# Shaping a minibinder against the RelE toxin

The target was RelE from Lactobacillaceae, the toxin of a toxin–antitoxin addiction module. The site was a mostly helical surface where a hydrophobic patch sits beside polar and charged side chains.

Target sequence: MERPKFRAYRRPNGRREFVDYFQSLPPKEQSKLQAVIETVEEKGIEIASRLLLVKKIDKNLYELRSRQGTDYQRALYFHVVDNDYLITHGFSKKTNRTPQREINHAIDLRAEFYRRYRSGNYERP

The starting binder, 64 residues long: MKLSKEEFKELVYLYVRVKAMARLDRPESIAEEFKKFKEKFIKKGLIDEKVEKYFDDMKKILEQ

Backbone model:
Amino acid sequence: MERPKFRAYRRPNGRREFVDYFQSLPPKEQSKLQAVIETVEEKGIEIASRLLLVKKIDKNLYELRSRQGTDYQRALYFHVVDNDYLITHGFSKKTNRTPQREINHAIDLRAEFYRRYRSGNYERP
Amino acid sequence: MKLSKEEFKELVYLYVRVKAMARLDRPESIAEEFKKFKEKFIKKGLIDEKVEKYFDDMKKILEQ
Repeated sequence: MERPKFRAYRRPNGRREFVDYFQSLPPKEQSKLQAVIETVEEKGIEIASRLLLVKKIDKNLYELRSRQGTDYQRALYFHVVDNDYLITHGFSKKTNRTPQREINHAIDLRAEFYRRYRSGNYERP
Repeated sequence: MKLSKEEFKELVYLYVRVKAMARLDRPESIAEEFKKFKEKFIKKGLIDEKVEKYFDDMKKILEQ
């Protein structure tokens, strides 16, 4: 089927939280997280799920999953249309459980996106 | 053998990061590191046809 394409959500002020997160990571963590994203794009969501690279968090809210060293890297994302997905933001954690504050933030950003998208006020990069 | 396993791994890591920064529309954030890494490989005599192709591909990506 169609390969998913991931992009970083851009807020109304131009900020892309995932880009800031990604750039904050050490080189090895950057390489691994990018490789995970590429694998999901190449293999598709179904295979990526079986490889434990993605996980469903809530209705139309998902998690990209990467590990390098002792830390876990996570990026929350949602589906827009066709094969287009938007990553709301990323975070690092020491445990396997996603903090509720990160889930709530992703839900807020998704709502922000849909208000703009339905009104025609979202410009893709 | 010209490239050690470790040296090849570093080259691949750089390549993956170059793709990442281009995808995120931040090629400038890795441009200096790319240049220094290539200079290091040249100085160590590690450039062959395959390695040169990796560097050429990365340069092409960064210039998009």

The patch included the target's Phe18, Val19 and Phe22, and the neighboring stretch carried Gln30, Ser31, Gln34, Glu38 and Glu41. The binder met this surface mainly with its first helix. In each round, a script made one change to the binder, starting from the best design so far, here called the incumbent. All structures and binding changes were computed, not measured.

## Facing the target's Glu38 and Phe22

The first round made Lys19→His, replacing a first-helix lysine that formed a salt bridge with the target's Glu38. The predicted association was strongly disfavored relative to the incumbent. No reliable bound arrangement emerged, perhaps because histidine, shorter and mostly uncharged, could not maintain the bridge.

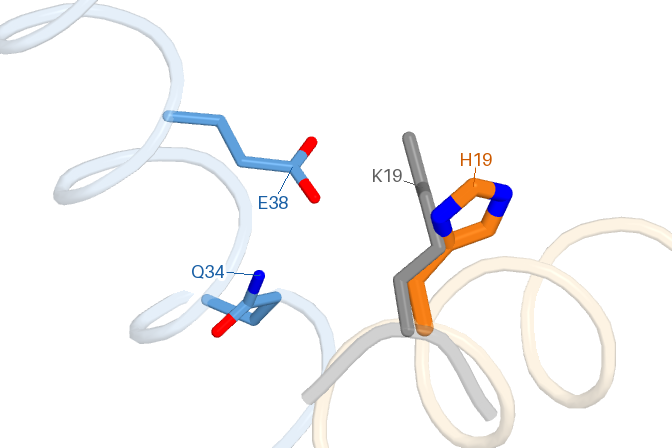
Lys19→His near the target's Gln34 and Glu38, with the old side chain in gray, the new one in orange and target residues in blue. Dashes in these pictures mark polar contacts in a single prediction; the text counts only contacts that most of the models share.

Next came Ala20→Asp, at an alanine nestled against the target's Phe22 and Gln34. With aspartate introduced, predicted binding weakened sharply. The binder's placement became uncertain, and burying a charge beside an aromatic ring was a plausible cause.

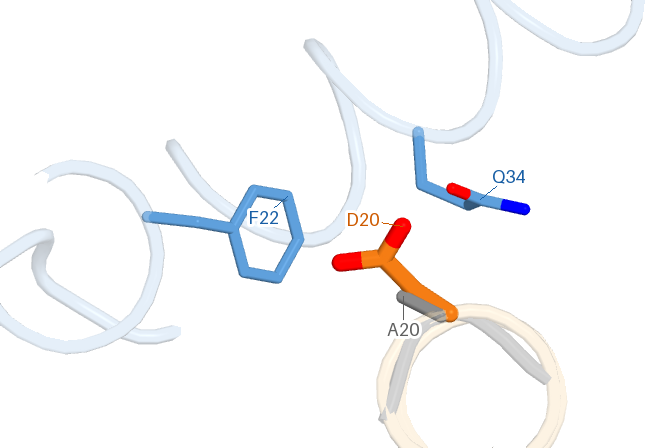
Ala20→Asp, laid onto the earlier pose, with the target's Phe22 and Gln34.

Ala20→Phe put a large hydrophobic ring into the same spot between the target's Phe22 and Gln34. The computed result was a major setback. There was no convincing complex, which suggested that space mattered here even when the side chain was greasy.

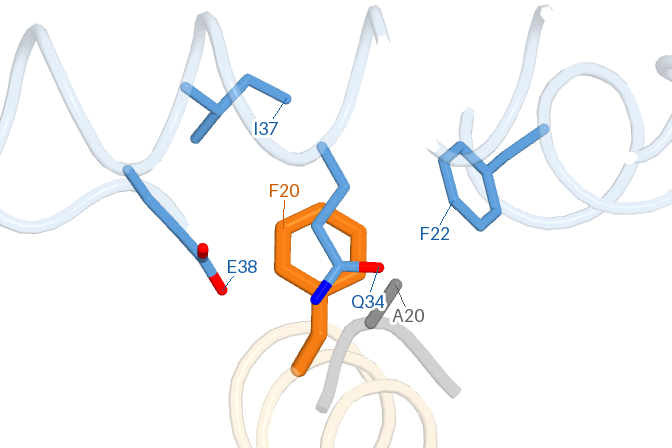
Ala20→Phe with the target's Phe22, Gln34, Ile37 and Glu38.

Ala20→Glu swapped that alanine's methyl group for a longer, flexible acid. Predicted association fell far below the incumbent's. The binder again lacked a dependable position, consistent with a gap too tight for any of these larger residues.

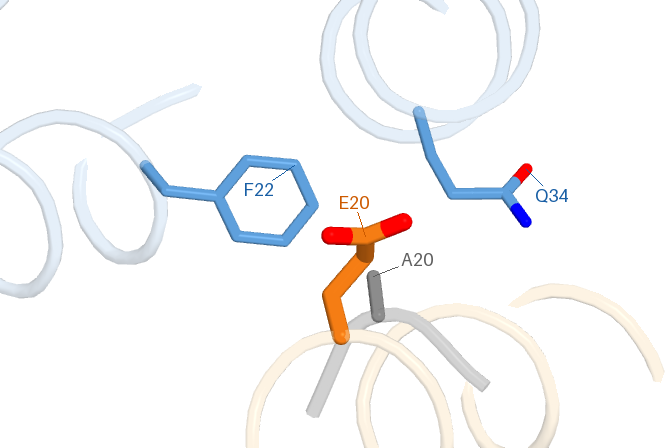
Ala20→Glu with the target's Phe22 and Gln34.

## Along the target's Pro27 to Gln34

Arg17→Ala trimmed a first-helix arginine that lay across the target's Pro27, Gln30 and Ser31 and hydrogen-bonded to Gln30. Binding was predicted to become much weaker. No trustworthy fit remained, probably because alanine offered neither the long packing surface nor the hydrogen-bond donor.

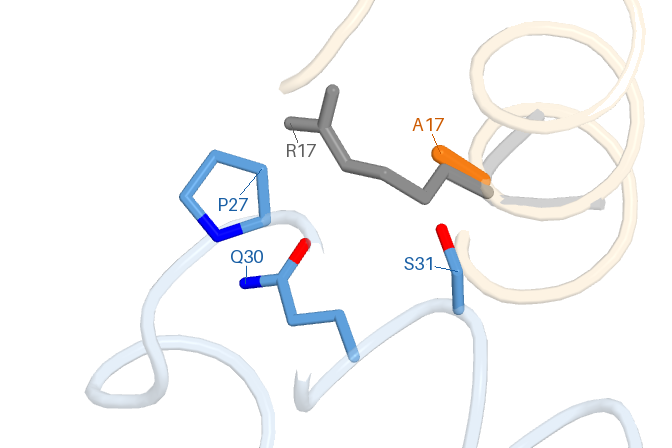
Arg17→Ala, laid onto the earlier pose, with the target's Pro27, Gln30 and Ser31.

Ala20→Gly removed the methyl group that rested on the target's Phe22 and Gln34. This was a predicted improvement, and the variant became the incumbent. Glycine only grazed those two residues, but the binder's Arg23 gained a hydrogen bond to the target's Gln34, and its Ser29 gained one to the target's Gln23. The binder's Tyr13 lost a backbone hydrogen bond to the target's Ser31. Glycine usually costs a helix some stability, but here it may have let the helix settle where its neighbors could reach new partners.

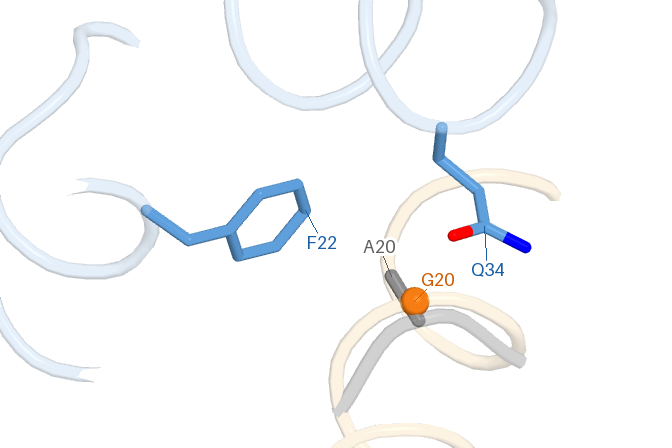
Ala20→Gly with the target's Phe22 and Gln34.

Arg17→Tyr placed an aromatic ring where arginine had spanned the target's Pro27, Gln30 and Ser31. The modelled association was heavily disfavored, with no clear binding position. As alanine had also fared poorly, the spot seemed to need arginine's particular mix of reach, flexibility and hydrogen bonding.

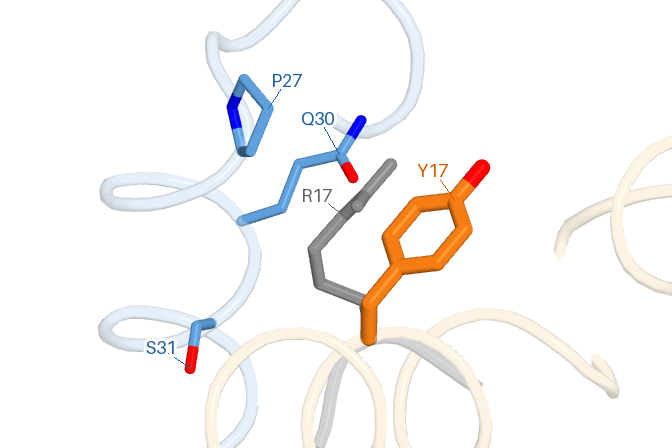
Arg17→Tyr, laid onto the earlier pose, with the target's Pro27, Gln30 and Ser31.

## The hydrophobic patch and the polar contacts around it

Leu24→Gln changed a leucine at the end of the first helix that packed against the target's Phe18, Val19 and Phe22 and made a backbone hydrogen bond to its Arg16. Predicted binding dropped steeply. The complex was no longer well defined, presumably because a polar amide was a poor partner for three hydrophobic side chains.

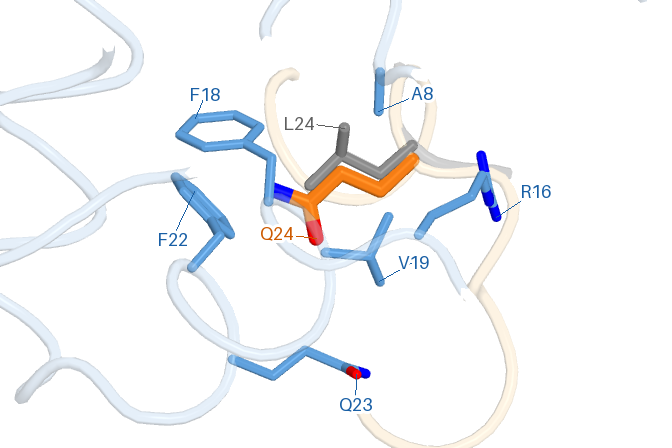
Leu24→Gln, laid onto the earlier pose, with target residues including Phe18, Val19 and Phe22.

At the other end of the interface, Tyr13→Arg replaced a ring that leaned on the target's Lys28 and Ser31. The prediction was a large setback, without a credible bound structure. The new positive charge may have been unwelcome so close to the target's lysine.

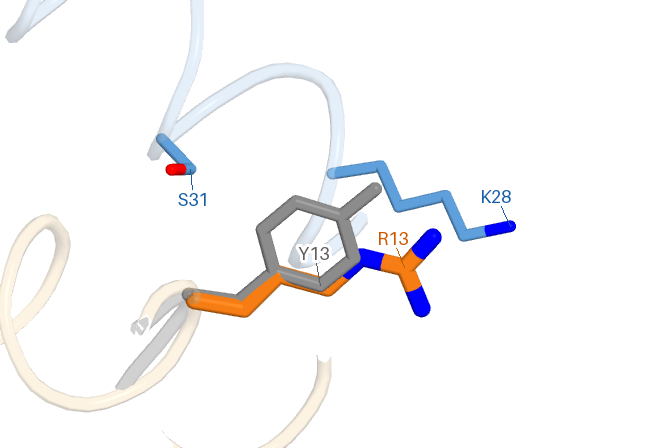
Tyr13→Arg, laid onto the earlier pose, with the target's Lys28 and Ser31.

Lys19→Glu reversed the charge of the lysine that packed against and paired with the target's Glu38. Computed association was far less favorable than the incumbent's. The binder found no secure position, as might be expected when a salt bridge gives way to two facing acids.

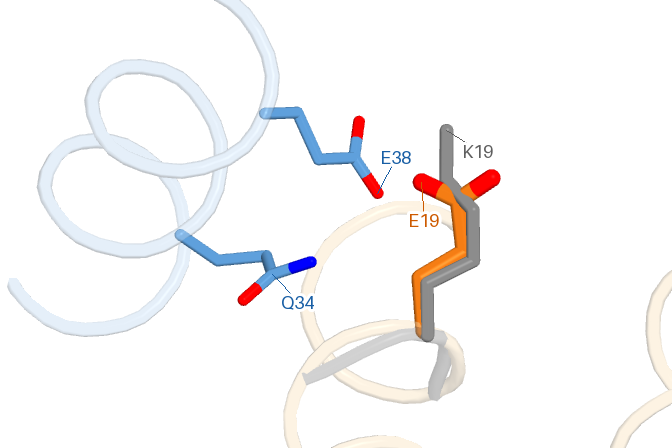
Lys19→Glu with the target's Gln34 and Glu38.

Leu24→Ala shortened the side chain covering the target's Phe18, Val19 and Phe22. With this change, binding was expected to weaken greatly, and the docking was unreliable. Together with the glutamine result, this suggested that the patch needed a partner both nonpolar and large enough to cover it.

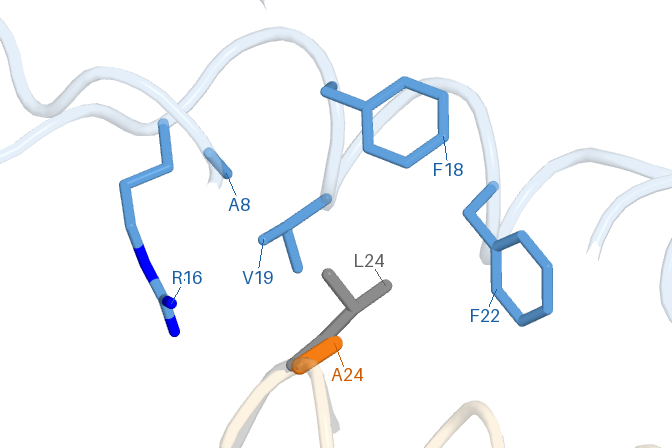
Leu24→Ala, laid onto the earlier pose, with target residues including Phe18, Val19 and Phe22.

Ser29→Thr added a methyl group to the second-helix serine that hydrogen-bonded to the target's Gln23. The computed outcome was a severe setback. Threonine hardly reached Gln23 and the hydrogen bond disappeared, possibly because its branch turned the hydroxyl away.

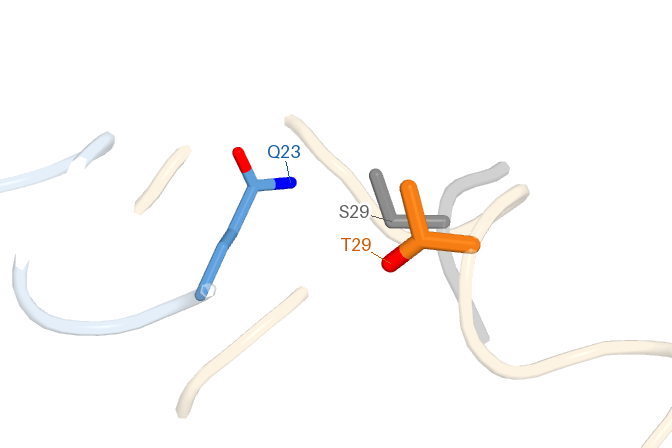
Ser29→Thr with the target's Gln23.

## From the target's Lys28 to Glu41

Lys19→Leu offered a hydrophobic side chain in place of the salt bridge to the target's Glu38. The predicted association was markedly disfavored. Leucine merely brushed the target's Gln34 and Glu38, and although the binder's Arg23 picked up a salt bridge to Glu38, that evidently did not compensate. All three replacements thus pointed to a need for a long, positive side chain at this position.

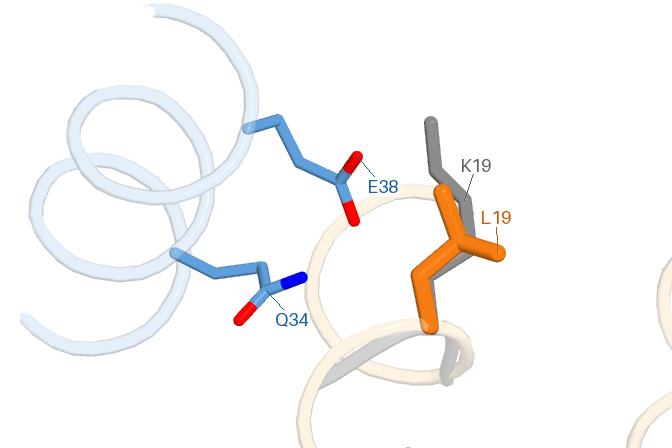
Lys19→Leu with the target's Gln34 and Glu38.

Val16→Ala pared down a first-helix valine that pressed on the target's Ser31 and Gln34. Predicted binding improved, and this design, still carrying Gly20, became the incumbent. Alanine kept only the Ser31 contact, but the binder's Tyr13 regained its backbone hydrogen bond to that serine, and its Lys19 now packed against the target's Gln34. Less bulk may have allowed a snugger fit, and alanine also suits helices better than valine does.

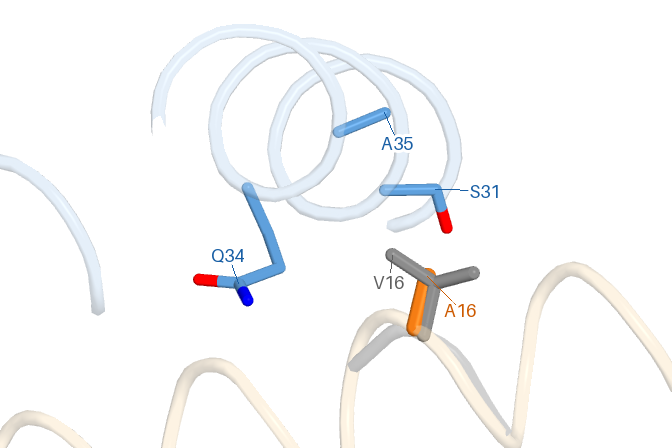
Val16→Ala with the target's Ser31, Gln34 and Ala35.

Ala16→Arg then put a long, charged side chain where alanine touched the target's Ser31. This was a predicted setback. Arginine reached both Ser31 and Ala35 on the target, and the binder's Lys19 gained packing against the target's Glu38, but the backbone hydrogen bond from the binder's Tyr13 was lost again. As with valine, extra bulk apparently cost more than its added contacts returned.

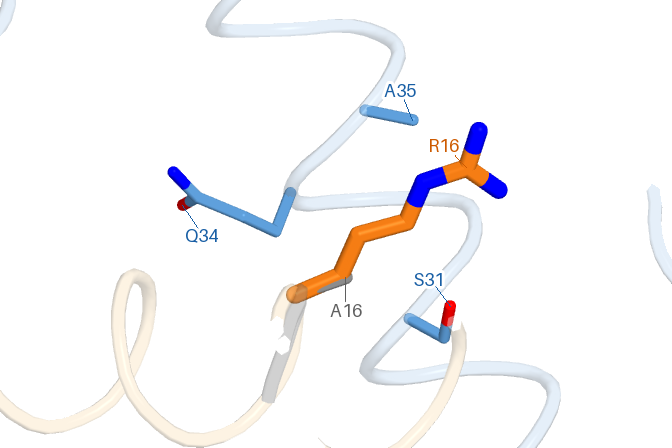
Ala16→Arg with the target's Ser31, Gln34 and Ala35.

Arg23→His altered a first-helix arginine that formed a salt bridge with the target's Glu41 and hydrogen bonds to its Gln34 and the backbone of its Phe6, while sitting near the like-charged Lys5. The modelled association was far poorer than the incumbent's. No firm binding position emerged, and histidine probably lacked the length and charge to serve those partners.

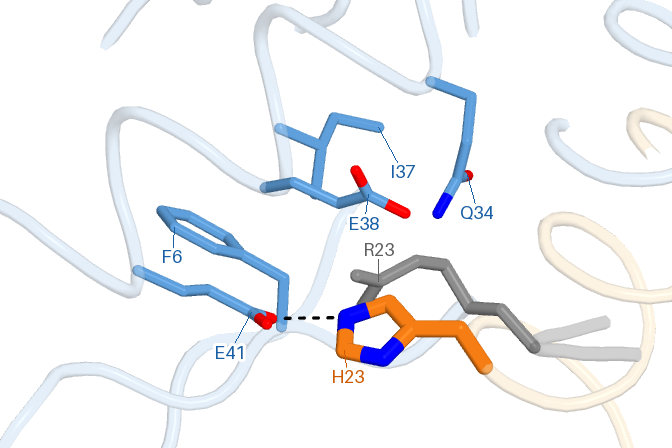
Arg23→His with the target's Phe6, Gln34, Ile37, Glu38 and Glu41.

Tyr13→Ile exchanged the ring that lay on the target's Lys28 and Ser31, at a position also making a backbone hydrogen bond to Ser31, for a branched hydrocarbon. Binding was predicted to improve, so Ile13 joined Ala16 and Gly20 in the incumbent. The hydrogen bond was gone, but isoleucine packed against the target's Pro27 as well as Lys28 and Ser31. A compact, uncharged group seemed to suit the proline ring and the lysine's carbon chain better than either tyrosine or arginine.

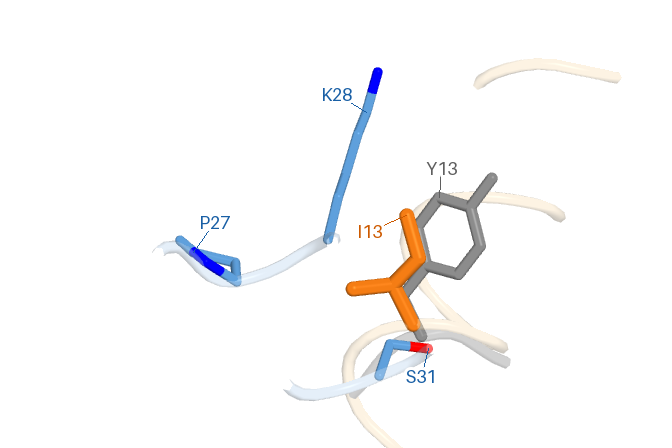
Tyr13→Ile with the target's Pro27, Lys28 and Ser31.

Arg23→Ser substituted a small hydroxyl side chain for the arginine linking the target's Gln34 and Glu41. The forecast was a large setback, with the binder's placement in doubt. Like histidine, serine could form hydrogen bonds but presumably could not span that distance or balance the acid's charge.

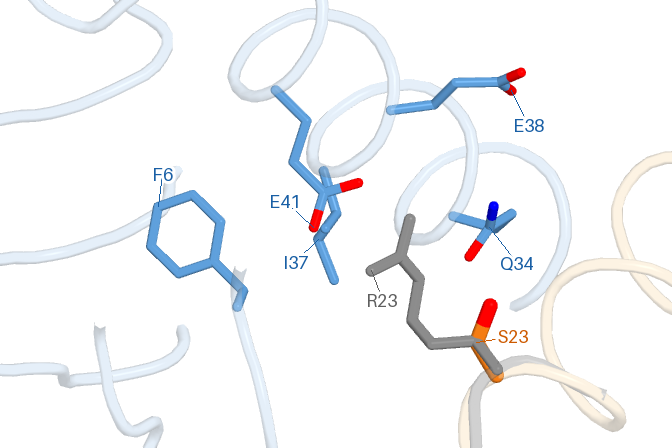
Arg23→Ser, laid onto the earlier pose, with the target's Phe6, Gln34, Ile37, Glu38 and Glu41.

## Back at the target's Phe18, Val19 and Phe22

Leu24→Met set a more flexible side chain in leucine's place over the target's Phe18, Val19 and Phe22. Predicted association was on par with the incumbent, which was retained. Methionine kept all three contacts and the backbone hydrogen bond to the target's Arg16, though the binder's Arg17 no longer packed against the target's Gln30. It appeared to supply the hydrophobic bulk that glutamine and alanine had lacked.

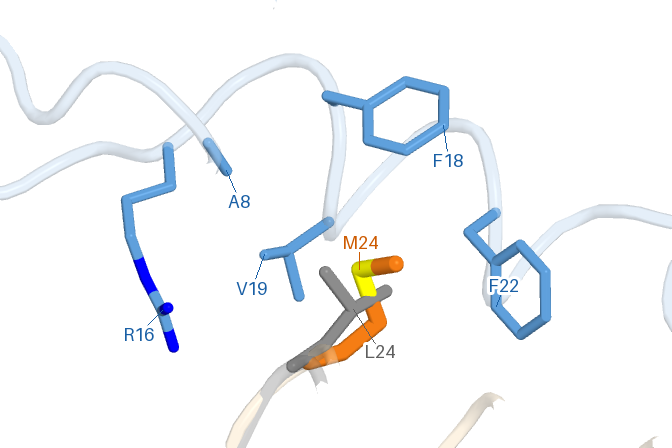
Leu24→Met with target residues including Phe18, Val19 and Phe22.

## What this target wants from a binder

The best design carried Tyr13→Ile + Val16→Ala + Ala20→Gly. Its interface was modelled with confidence, and its predicted binding was far better than the starting binder's.

Final sequence: MKLSKEEFKELVILYARVKGMARLDRPESIAEEFKKFKEKFIKKGLIDEKVEKYFDDMKKILEQ

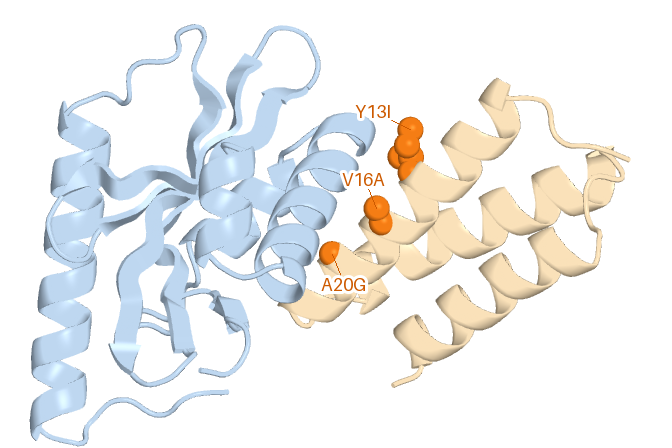
The final complex, with the target in pale blue, the binder in pale orange and the side chains that differ from the start as orange spheres.

The predictions favored a helix with small residues where it approached the target most closely: glycine at binder position 20, opposite the target's Phe22 and Gln34, and alanine at 16, against its Ser31. Hydrophobic side chains suited the two ends, with isoleucine at 13 on the target's Pro27 and Lys28, and leucine or methionine at 24 over its Phe18, Val19 and Phe22. The binder's Met21 also packed against the target's Phe22 and Gln23, but was never varied.

Three long, positive side chains appeared to hold the polar part of the interface. The binder's Arg17 engaged the target's Gln30, its Lys19 paired with Glu38, and its Arg23 linked Gln34 and Glu41. From the second helix, the binder's Ser29 added a hydrogen bond to the target's Gln23 that threonine did not preserve.

The predictions argued against replacing those three basic residues with neutral or acidic ones, adding bulk at binder positions 16 or 20, putting a positive charge at 13, or leaving the target's hydrophobic patch to a small or polar residue at 24.